Client: The target is fumarate hydratase from Petrotogaceae: MLNINYPVSLDALKKLKNGDNVLYTGKIIFVTPEALKRFEKYYQLEGVPLYKFVGEFVTCGTFNLAHGEIKSINITEISDYFDFLFEGGANSLIVDKLTTKTLNQLKKYNRPIFKTLSKTISFFDPKLLFYKDIKNGGIIEVWTKRLPIEVLAFDEKEQIRDINNA

The starting nanobody, numbered sequentially along its chain, is: QLQLVESGGGLVQAGGSLRLSCTASGSTYTMGWFRQGPGKEREFVASILVRSGRTYYADSVKGRFTISRDNAKNTLYLQMNSLKSEDTAVYYCAAAREYFDDKRWSHWGKGTRVTVSS

Predicted structure:
Amino acid sequence: MLNINYPVSLDALKKLKNGDNVLYTGKIIFVTPEALKRFEKYYQLEGVPLYKFVGEFVTCGTFNLAHGEIKSINITEISDYFDFLFEGGANSLIVDKLTTKTLNQLKKYNRPIFKTLSKTISFFDPKLLFYKDIKNGGIIEVWTKRLPIEVLAFDEKEQIRDINNA
Amino acid sequence: QLQLVESGGGLVQAGGSLRLSCTASGSTYTMGWFRQGPGKEREFVASILVRSGRTYYADSVKGRFTISRDNAKNTLYLQMNSLKSEDTAVYYCAAAREYFDDKRWSHWGKGTRVTVSS
Repeated sequence: MLNINYPVSLDALKKLKNGDNVLYTGKIIFVTPEALKRFEKYYQLEGVPLYKFVGEFVTCGTFNLAHGEIKSINITEISDYFDFLFEGGANSLIVDKLTTKTLNQLKKYNRPIFKTLSKTISFFDPKLLFYKDIKNGGIIEVWTKRLPIEVLAFDEKEQIRDINNA
Repeated sequence: QLQLVESGGGLVQAGGSLRLSCTASGSTYTMGWFRQGPGKEREFVASILVRSGRTYYADSVKGRFTISRDNAKNTLYLQMNSLKSEDTAVYYCAAAREYFDDKRWSHWGKGTRVTVSS
């Protein structure tokens, strides 16, 4: 199982193959759905982003900060924002599962993303960056150590095989 | 060089409706409408993310104005209903070509005047 450490360059990401299992150590920007909508609205109203995701791994979902656990992330919630997040500089995204929408976005950007292997994710040193008023939400910086994740990468040959084997 | 051309402004009575158009000569990441009333600073009205179609509105126009886009015609629209005298302004079409534009909205049309009479 390959070890990947923050910061992860785009060149390093391009060397990963679909289905690789990795242990990720580093920063994740975690965004709750309401916070993501507010962030995009701010960008649209003001013409500049509140925060630059340049170089970051970004994920969307829900969590209870008092318990310190990230529960799960529904890919449908984040797939509508792939364009916005990648154009905003995100190096990669972490999703819960592969869907048709996810596959279409992988083809479009030709950039690996990651799927979680567990719904419960351990993290450390949470820092609320924006939207403190959102109950159990916001834009939060968290750190992980040896987080097990699977590489999702578009490969024309692999996609045909994966669809047939599903 | 991206060009933005507005049309559809005019004189309308309070409570009336008007539709503005803006044709873009090239691709954009986001497009929007701004307005400048007499003696006022230019203010945001509405915007649309071209790829996703998600829209955003200033509170003062929410529920009355609708932004939309026709991708085939490369044309942005602003449908203005229930117009009020405070909506009187020059309306500007604006665009950003990329997410990270060093300026806030980088491209602007020349504007179209809307006058709402009581």

Consultant: All structures and outcomes here come from prediction, and none reflects a measured affinity.

Client: What does E98G do in the binder?

Consultant: It brings a large predicted loss. Glu98 only grazes the target's Tyr43, yet the glycine variant has no reliable placement. The contacts don't explain this, though glycine may make the loop too flexible.

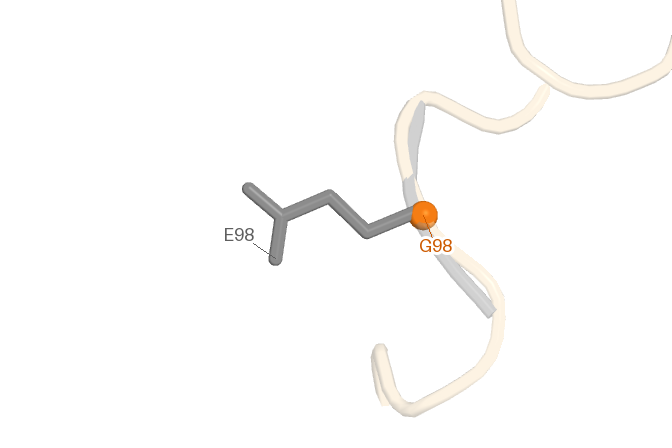
E98G, with no target residue near enough to draw; close-ups show old side chains in gray, new ones in orange and target residues in blue. These views use one predicted model apiece and draw its polar contacts as dashes; the discussion ignores those that don't recur across predictions.

Client: What about R54V?

Consultant: The modelled interaction gets much weaker, and the pose is uncertain. Arg54 forms a salt bridge with the target's Glu40, lies against its Tyr81 and hydrogen-bonds to its Asp80 backbone. Valine presumably lacks the reach and charge to substitute.

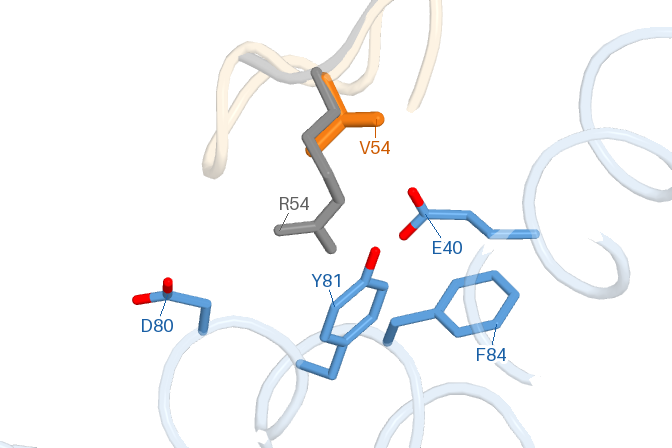
R54V overlaid on the earlier pose, with target Glu40, Asp80 and Tyr81.

Client: And A96L?

Consultant: That is a large predicted gain, and it becomes the baseline for the next step. Ala96 has no steady target contact, whereas leucine reaches the target's Gly47, probably filling empty space beside that loop. The binder's Trp105 also gains a hydrogen bond to the target's Leu45 backbone, while binder Thr30 loses one to target Gln44.

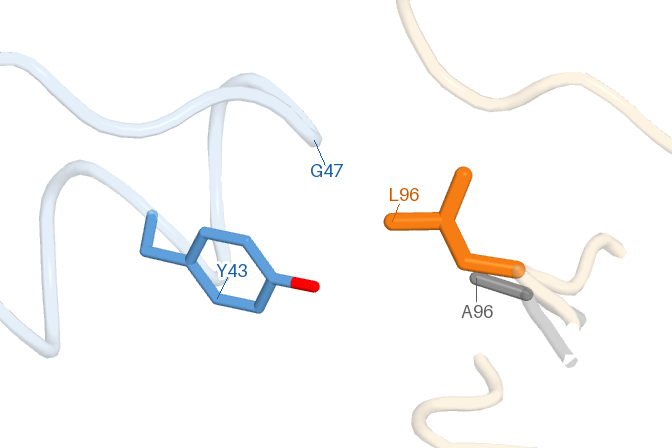
A96L with target Tyr43 and Gly47.

Client: How does R54Y fare?

Consultant: It underperforms badly in silico, with no dependable pose. Tyrosine is large and can donate a hydrogen bond, but cannot form the salt bridge to target Glu40. Together with valine, it suggests that positive charge matters here.

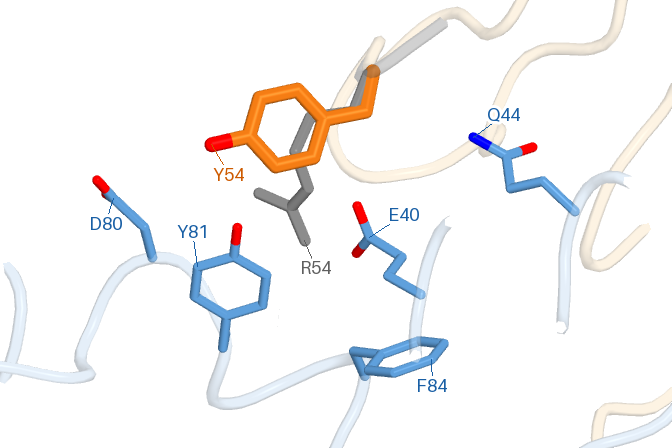
R54Y overlaid on the earlier pose, with target Glu40, Asp80 and Tyr81.

Client: What happens with W105Y?

Consultant: It is predicted to impair binding severely. Trp105 hydrogen-bonds to the target's Leu45 backbone and rests on its Gly47. The variant cannot be placed reliably, perhaps because tyrosine holds its donor in a different position on a smaller ring system.

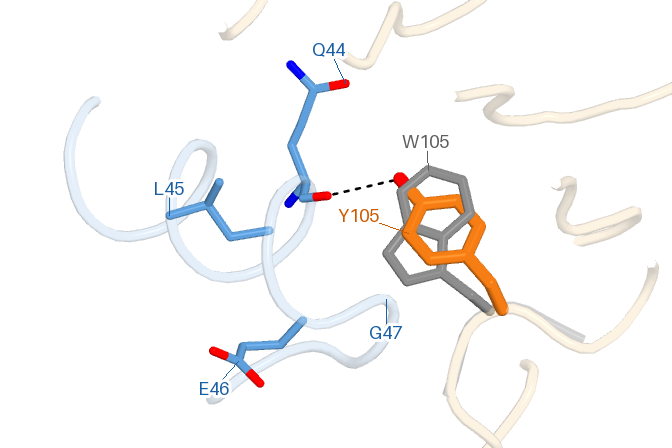
W105Y with target Leu45, Glu46 and Gly47.

Client: And the replacement T30L?

Consultant: The predicted effect is positive, so it joins A96L in the baseline. Thr30 by now only brushes the target's Tyr43 and Gln44, while leucine packs against both, suggesting that a longer nonpolar side chain fits this helix better. The binder's Leu96 also reaches that tyrosine, and its Ser47 gains a hydrogen bond to the glutamine's backbone.

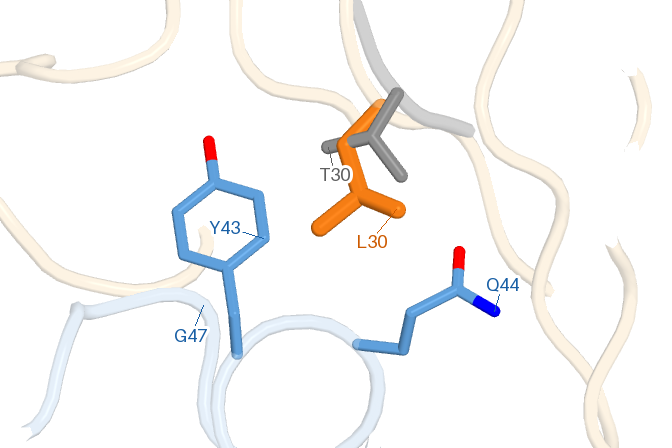
T30L with target Tyr43, Gln44 and Gly47.

Client: What does S47F give?

Consultant: A large predicted loss. The binder's small Ser47 hydrogen-bonds to the target's Gln44 backbone. Phenylalanine cannot make that side-chain bond and may crowd the helix, although there is no trustworthy pose to confirm it.

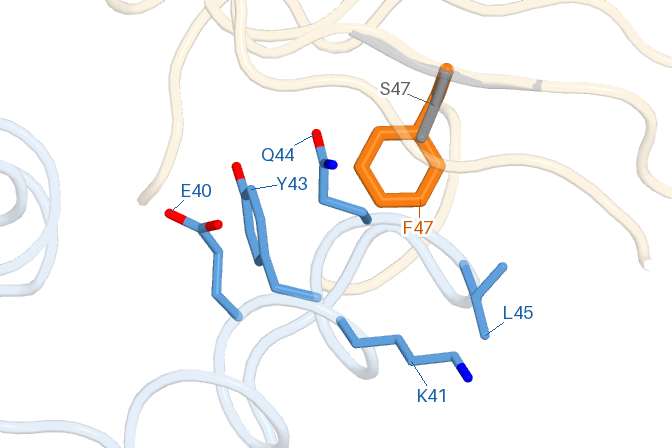
S47F overlaid on the earlier pose, with target Tyr43, Gln44 and Leu45.

Client: How about F100L?

Consultant: Predicted binding is essentially unchanged, and the baseline keeps Phe100. The ring touches the target's Pro49, Lys52, Val54 and Gly88, while leucine retains only Lys52. Apparently not every contact of the ring is needed.

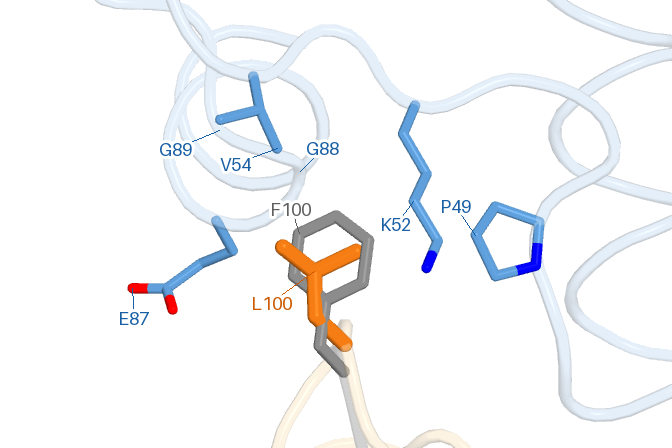
F100L with target Pro49, Lys52, Val54 and Gly88.

Client: What is the effect of Y56K?

Consultant: The predicted effect is strongly negative, leaving no credible pose. Tyr56 lies against the target's Lys41 and Gln44. Lysine removes that flat packing surface and may also be repelled by Lys41.

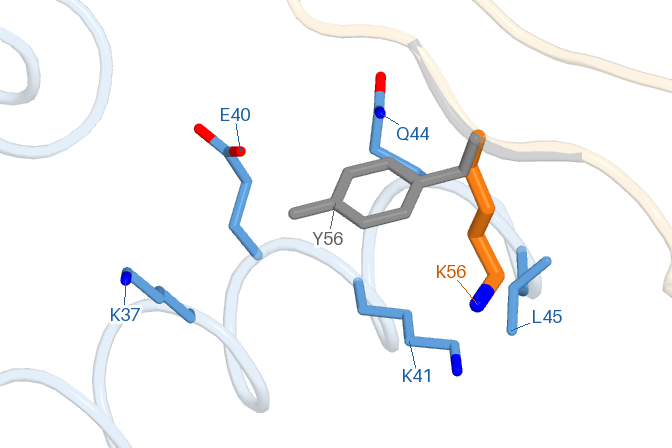
Y56K overlaid on the earlier pose, with target Glu40, Lys41 and Gln44.

Client: And L49G?

Consultant: The modelled interaction becomes far weaker. The binder's Leu49 sits against target Glu40, Tyr43 and Gln44. Glycine probably leaves a hollow over this helix, and the variant's placement is unresolved.

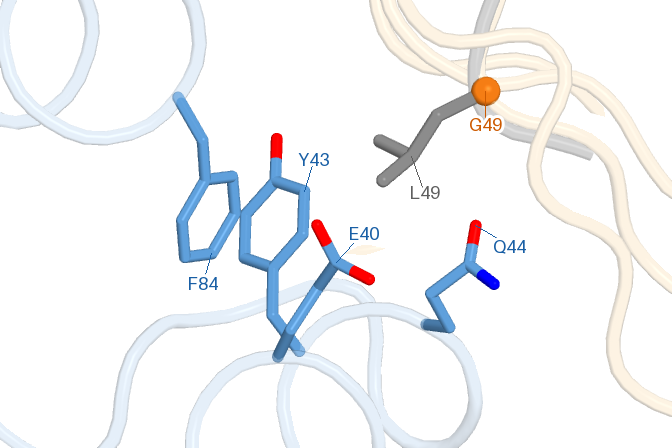
L49G overlaid on the earlier pose, with target Glu40, Tyr43, Gln44 and Phe84.

Client: Where does F100M land?

Consultant: It underperforms the baseline in silico. Methionine merely skims the target's Pro49 and gives up the ring's other contacts. Since leucine is tolerated, hydrophobicity alone seems insufficient, and a flexible, unbranched chain may settle less well here.

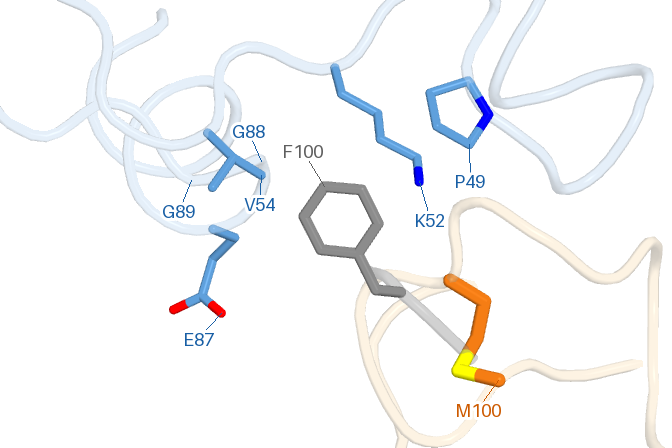
F100M with target Pro49, Lys52, Val54 and Gly88.

Client: What about S47L?

Consultant: It is predicted to impair binding greatly, and no convincing pose emerges. Like phenylalanine, leucine adds bulk and removes the hydroxyl that bonds to target Gln44. Either change could be responsible.

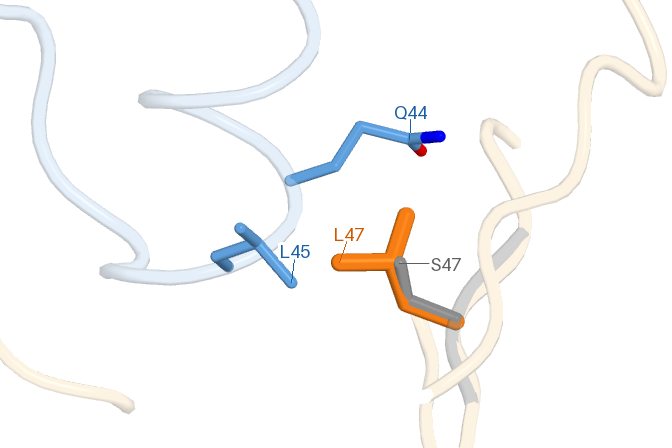
S47L overlaid on the earlier pose, with target Gln44 and Leu45.

Client: How does Y99H compare?

Consultant: The predicted loss is large. Tyr99 nestles among the target's Tyr43, Pro49, Phe84, Glu87 and Gly88, and its backbone hydrogen-bonds to Tyr43. Histidine, smaller and more polar, keeps just a faint touch on Glu87. The binder's Phe100 shifts from target Val54 to Tyr43 and Phe84, and binder Asp102 pairs with target Lys52, apparently without compensating. Binder Arg51 also loses its hydrogen bond to target Tyr109.

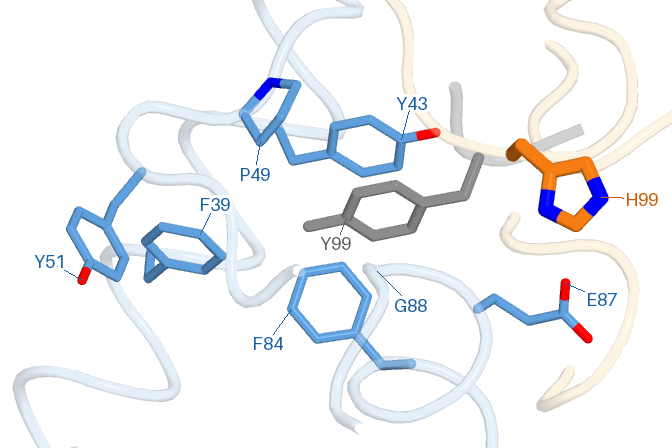
Y99H with target Tyr43, Pro49, Phe84 and Glu87.

Client: And W105N?

Consultant: This step falls far below the baseline in silico, with no reliable pose. Trp105 covers the target's Glu46 and Gly47 while bonding to its Leu45 backbone. Asparagine, like tyrosine, can donate a hydrogen bond, so the indole's size and geometry probably matter.

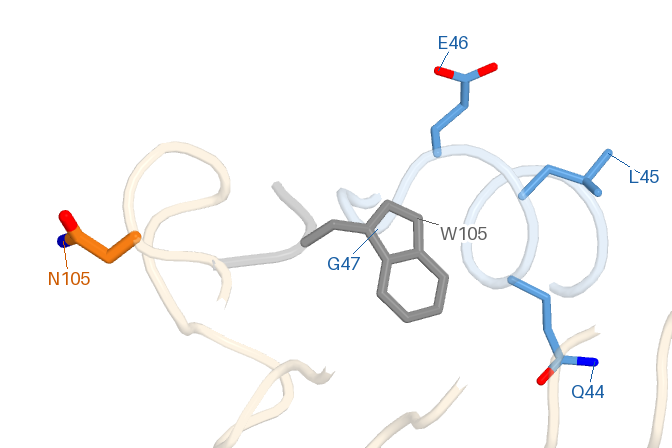
W105N overlaid on the earlier pose, with target Leu45, Glu46 and Gly47.

Client: What comes of F100T?

Consultant: The modelled interaction gets weaker. The ring's packing shrinks to a marginal contact with target Pro49, and binder Arg51 loses its bond to target Tyr109. Threonine is likely too short and polar for a site that accepts phenylalanine or leucine.

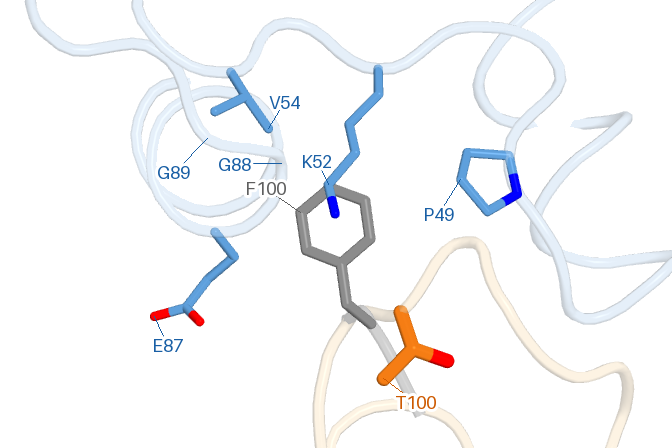
F100T with target Pro49, Lys52, Val54 and Gly88.

Client: How about Y99S?

Consultant: Its predicted effect is negative, though less so than with histidine. Serine gives up the ring's broad packing, but touches the target's Glu87 and hydrogen-bonds to that residue's backbone. The binder's Phe100 leaves target Lys52 and Val54 for Phe39 and Tyr43, taking over the backbone bond to Tyr43. These new bonds may soften the loss.

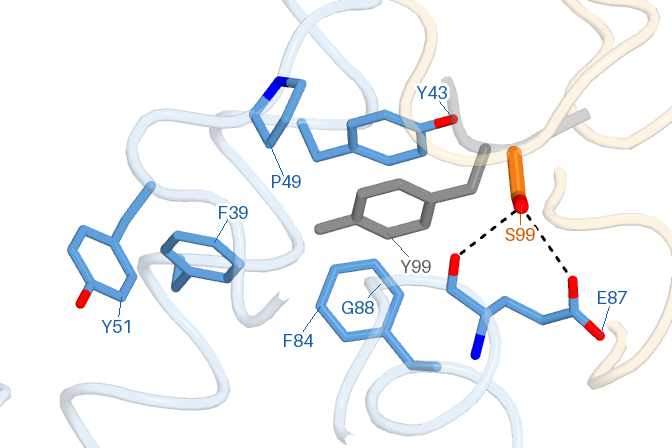
Y99S with target Phe39, Tyr43, Phe84 and Glu87.

Client: What does R51I do?

Consultant: It is predicted to improve binding and enters the baseline. Arg51 forms salt bridges with the target's Asp83 and Glu87 and a hydrogen bond to its Tyr109, but sits near its positively charged Lys108. Isoleucine simply packs against Asp83 and Glu87, and binder Ser47 loses its bond to the target's Gln44 backbone. Relief of repulsion, plus a lower cost of shedding water, may outweigh the lost polar contacts.

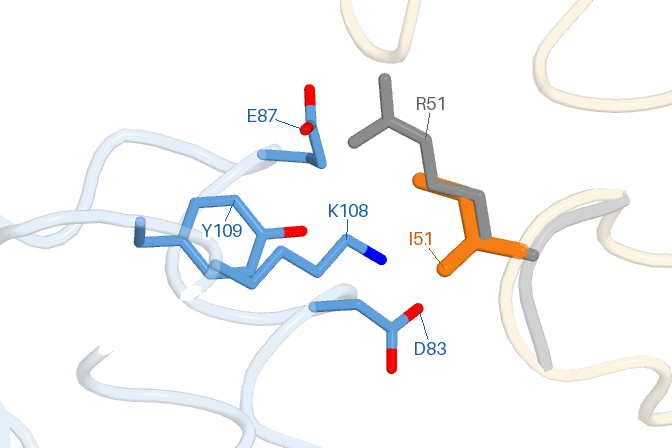
R51I with target Asp83, Glu87, Lys108 and Tyr109.

Client: And L49V?

Consultant: It underperforms by a wide margin in silico. The binder's Leu49 spans target Glu40, Tyr43, Gln44 and Phe84, whereas valine reaches only Gln44. Binder Ile51 also loses contact with target Glu87, although binder Arg54 gains a salt bridge to target Asp83. As with glycine, the side chain seems too short.

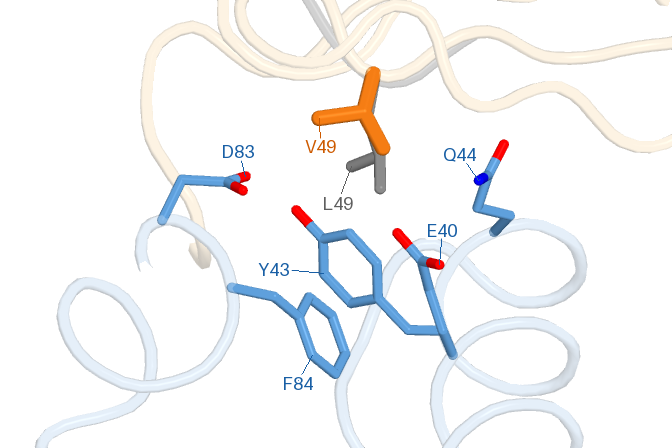
L49V with target Glu40, Tyr43, Gln44 and Phe84.

Client: Which design comes out best overall?

Consultant: The one carrying A96L+T30L+R51I, with a large predicted gain over the start and a confidently modelled interface. Its sequence is: QLQLVESGGGLVQAGGSLRLSCTASGSTYLMGWFRQGPGKEREFVASILVISGRTYYADSVKGRFTISRDNAKNTLYLQMNSLKSEDTAVYYCAALREYFDDKRWSHWGKGTRVTVSS

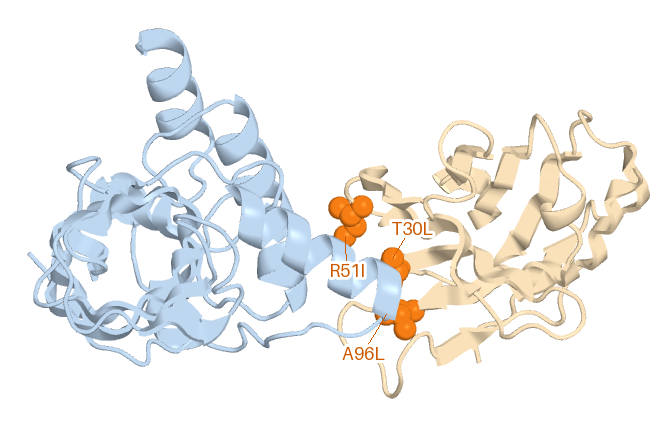
The whole final complex, with the target pale blue, the binder pale orange and the side chains of A96L+T30L+R51I as orange spheres.

Client: So what does this target want from a binder?

Consultant: The predictions favor nonpolar side chains long enough to cover the target's Tyr43, Gln44 and neighboring Gly47, supplied by leucines at binder positions 30, 49 and 96. They favor tyrosine at binder position 99, lodged among target Tyr43, Pro49 and Phe84, with phenylalanine or leucine beside it at 100.

The preferred polar contacts are specific: binder Arg54 to target Glu40, the small binder Ser47 to target Gln44, and binder Trp105 to the target's Leu45 backbone. At binder position 51, where the target's charges are mixed, isoleucine is favored over arginine despite the lost salt bridges.

On the binder, the predictions argue against bulk at 47, shortening 49, removing the charge at 54, lysine at 56, glycine at 98, smaller side chains at 99 or 105, and methionine or threonine at 100.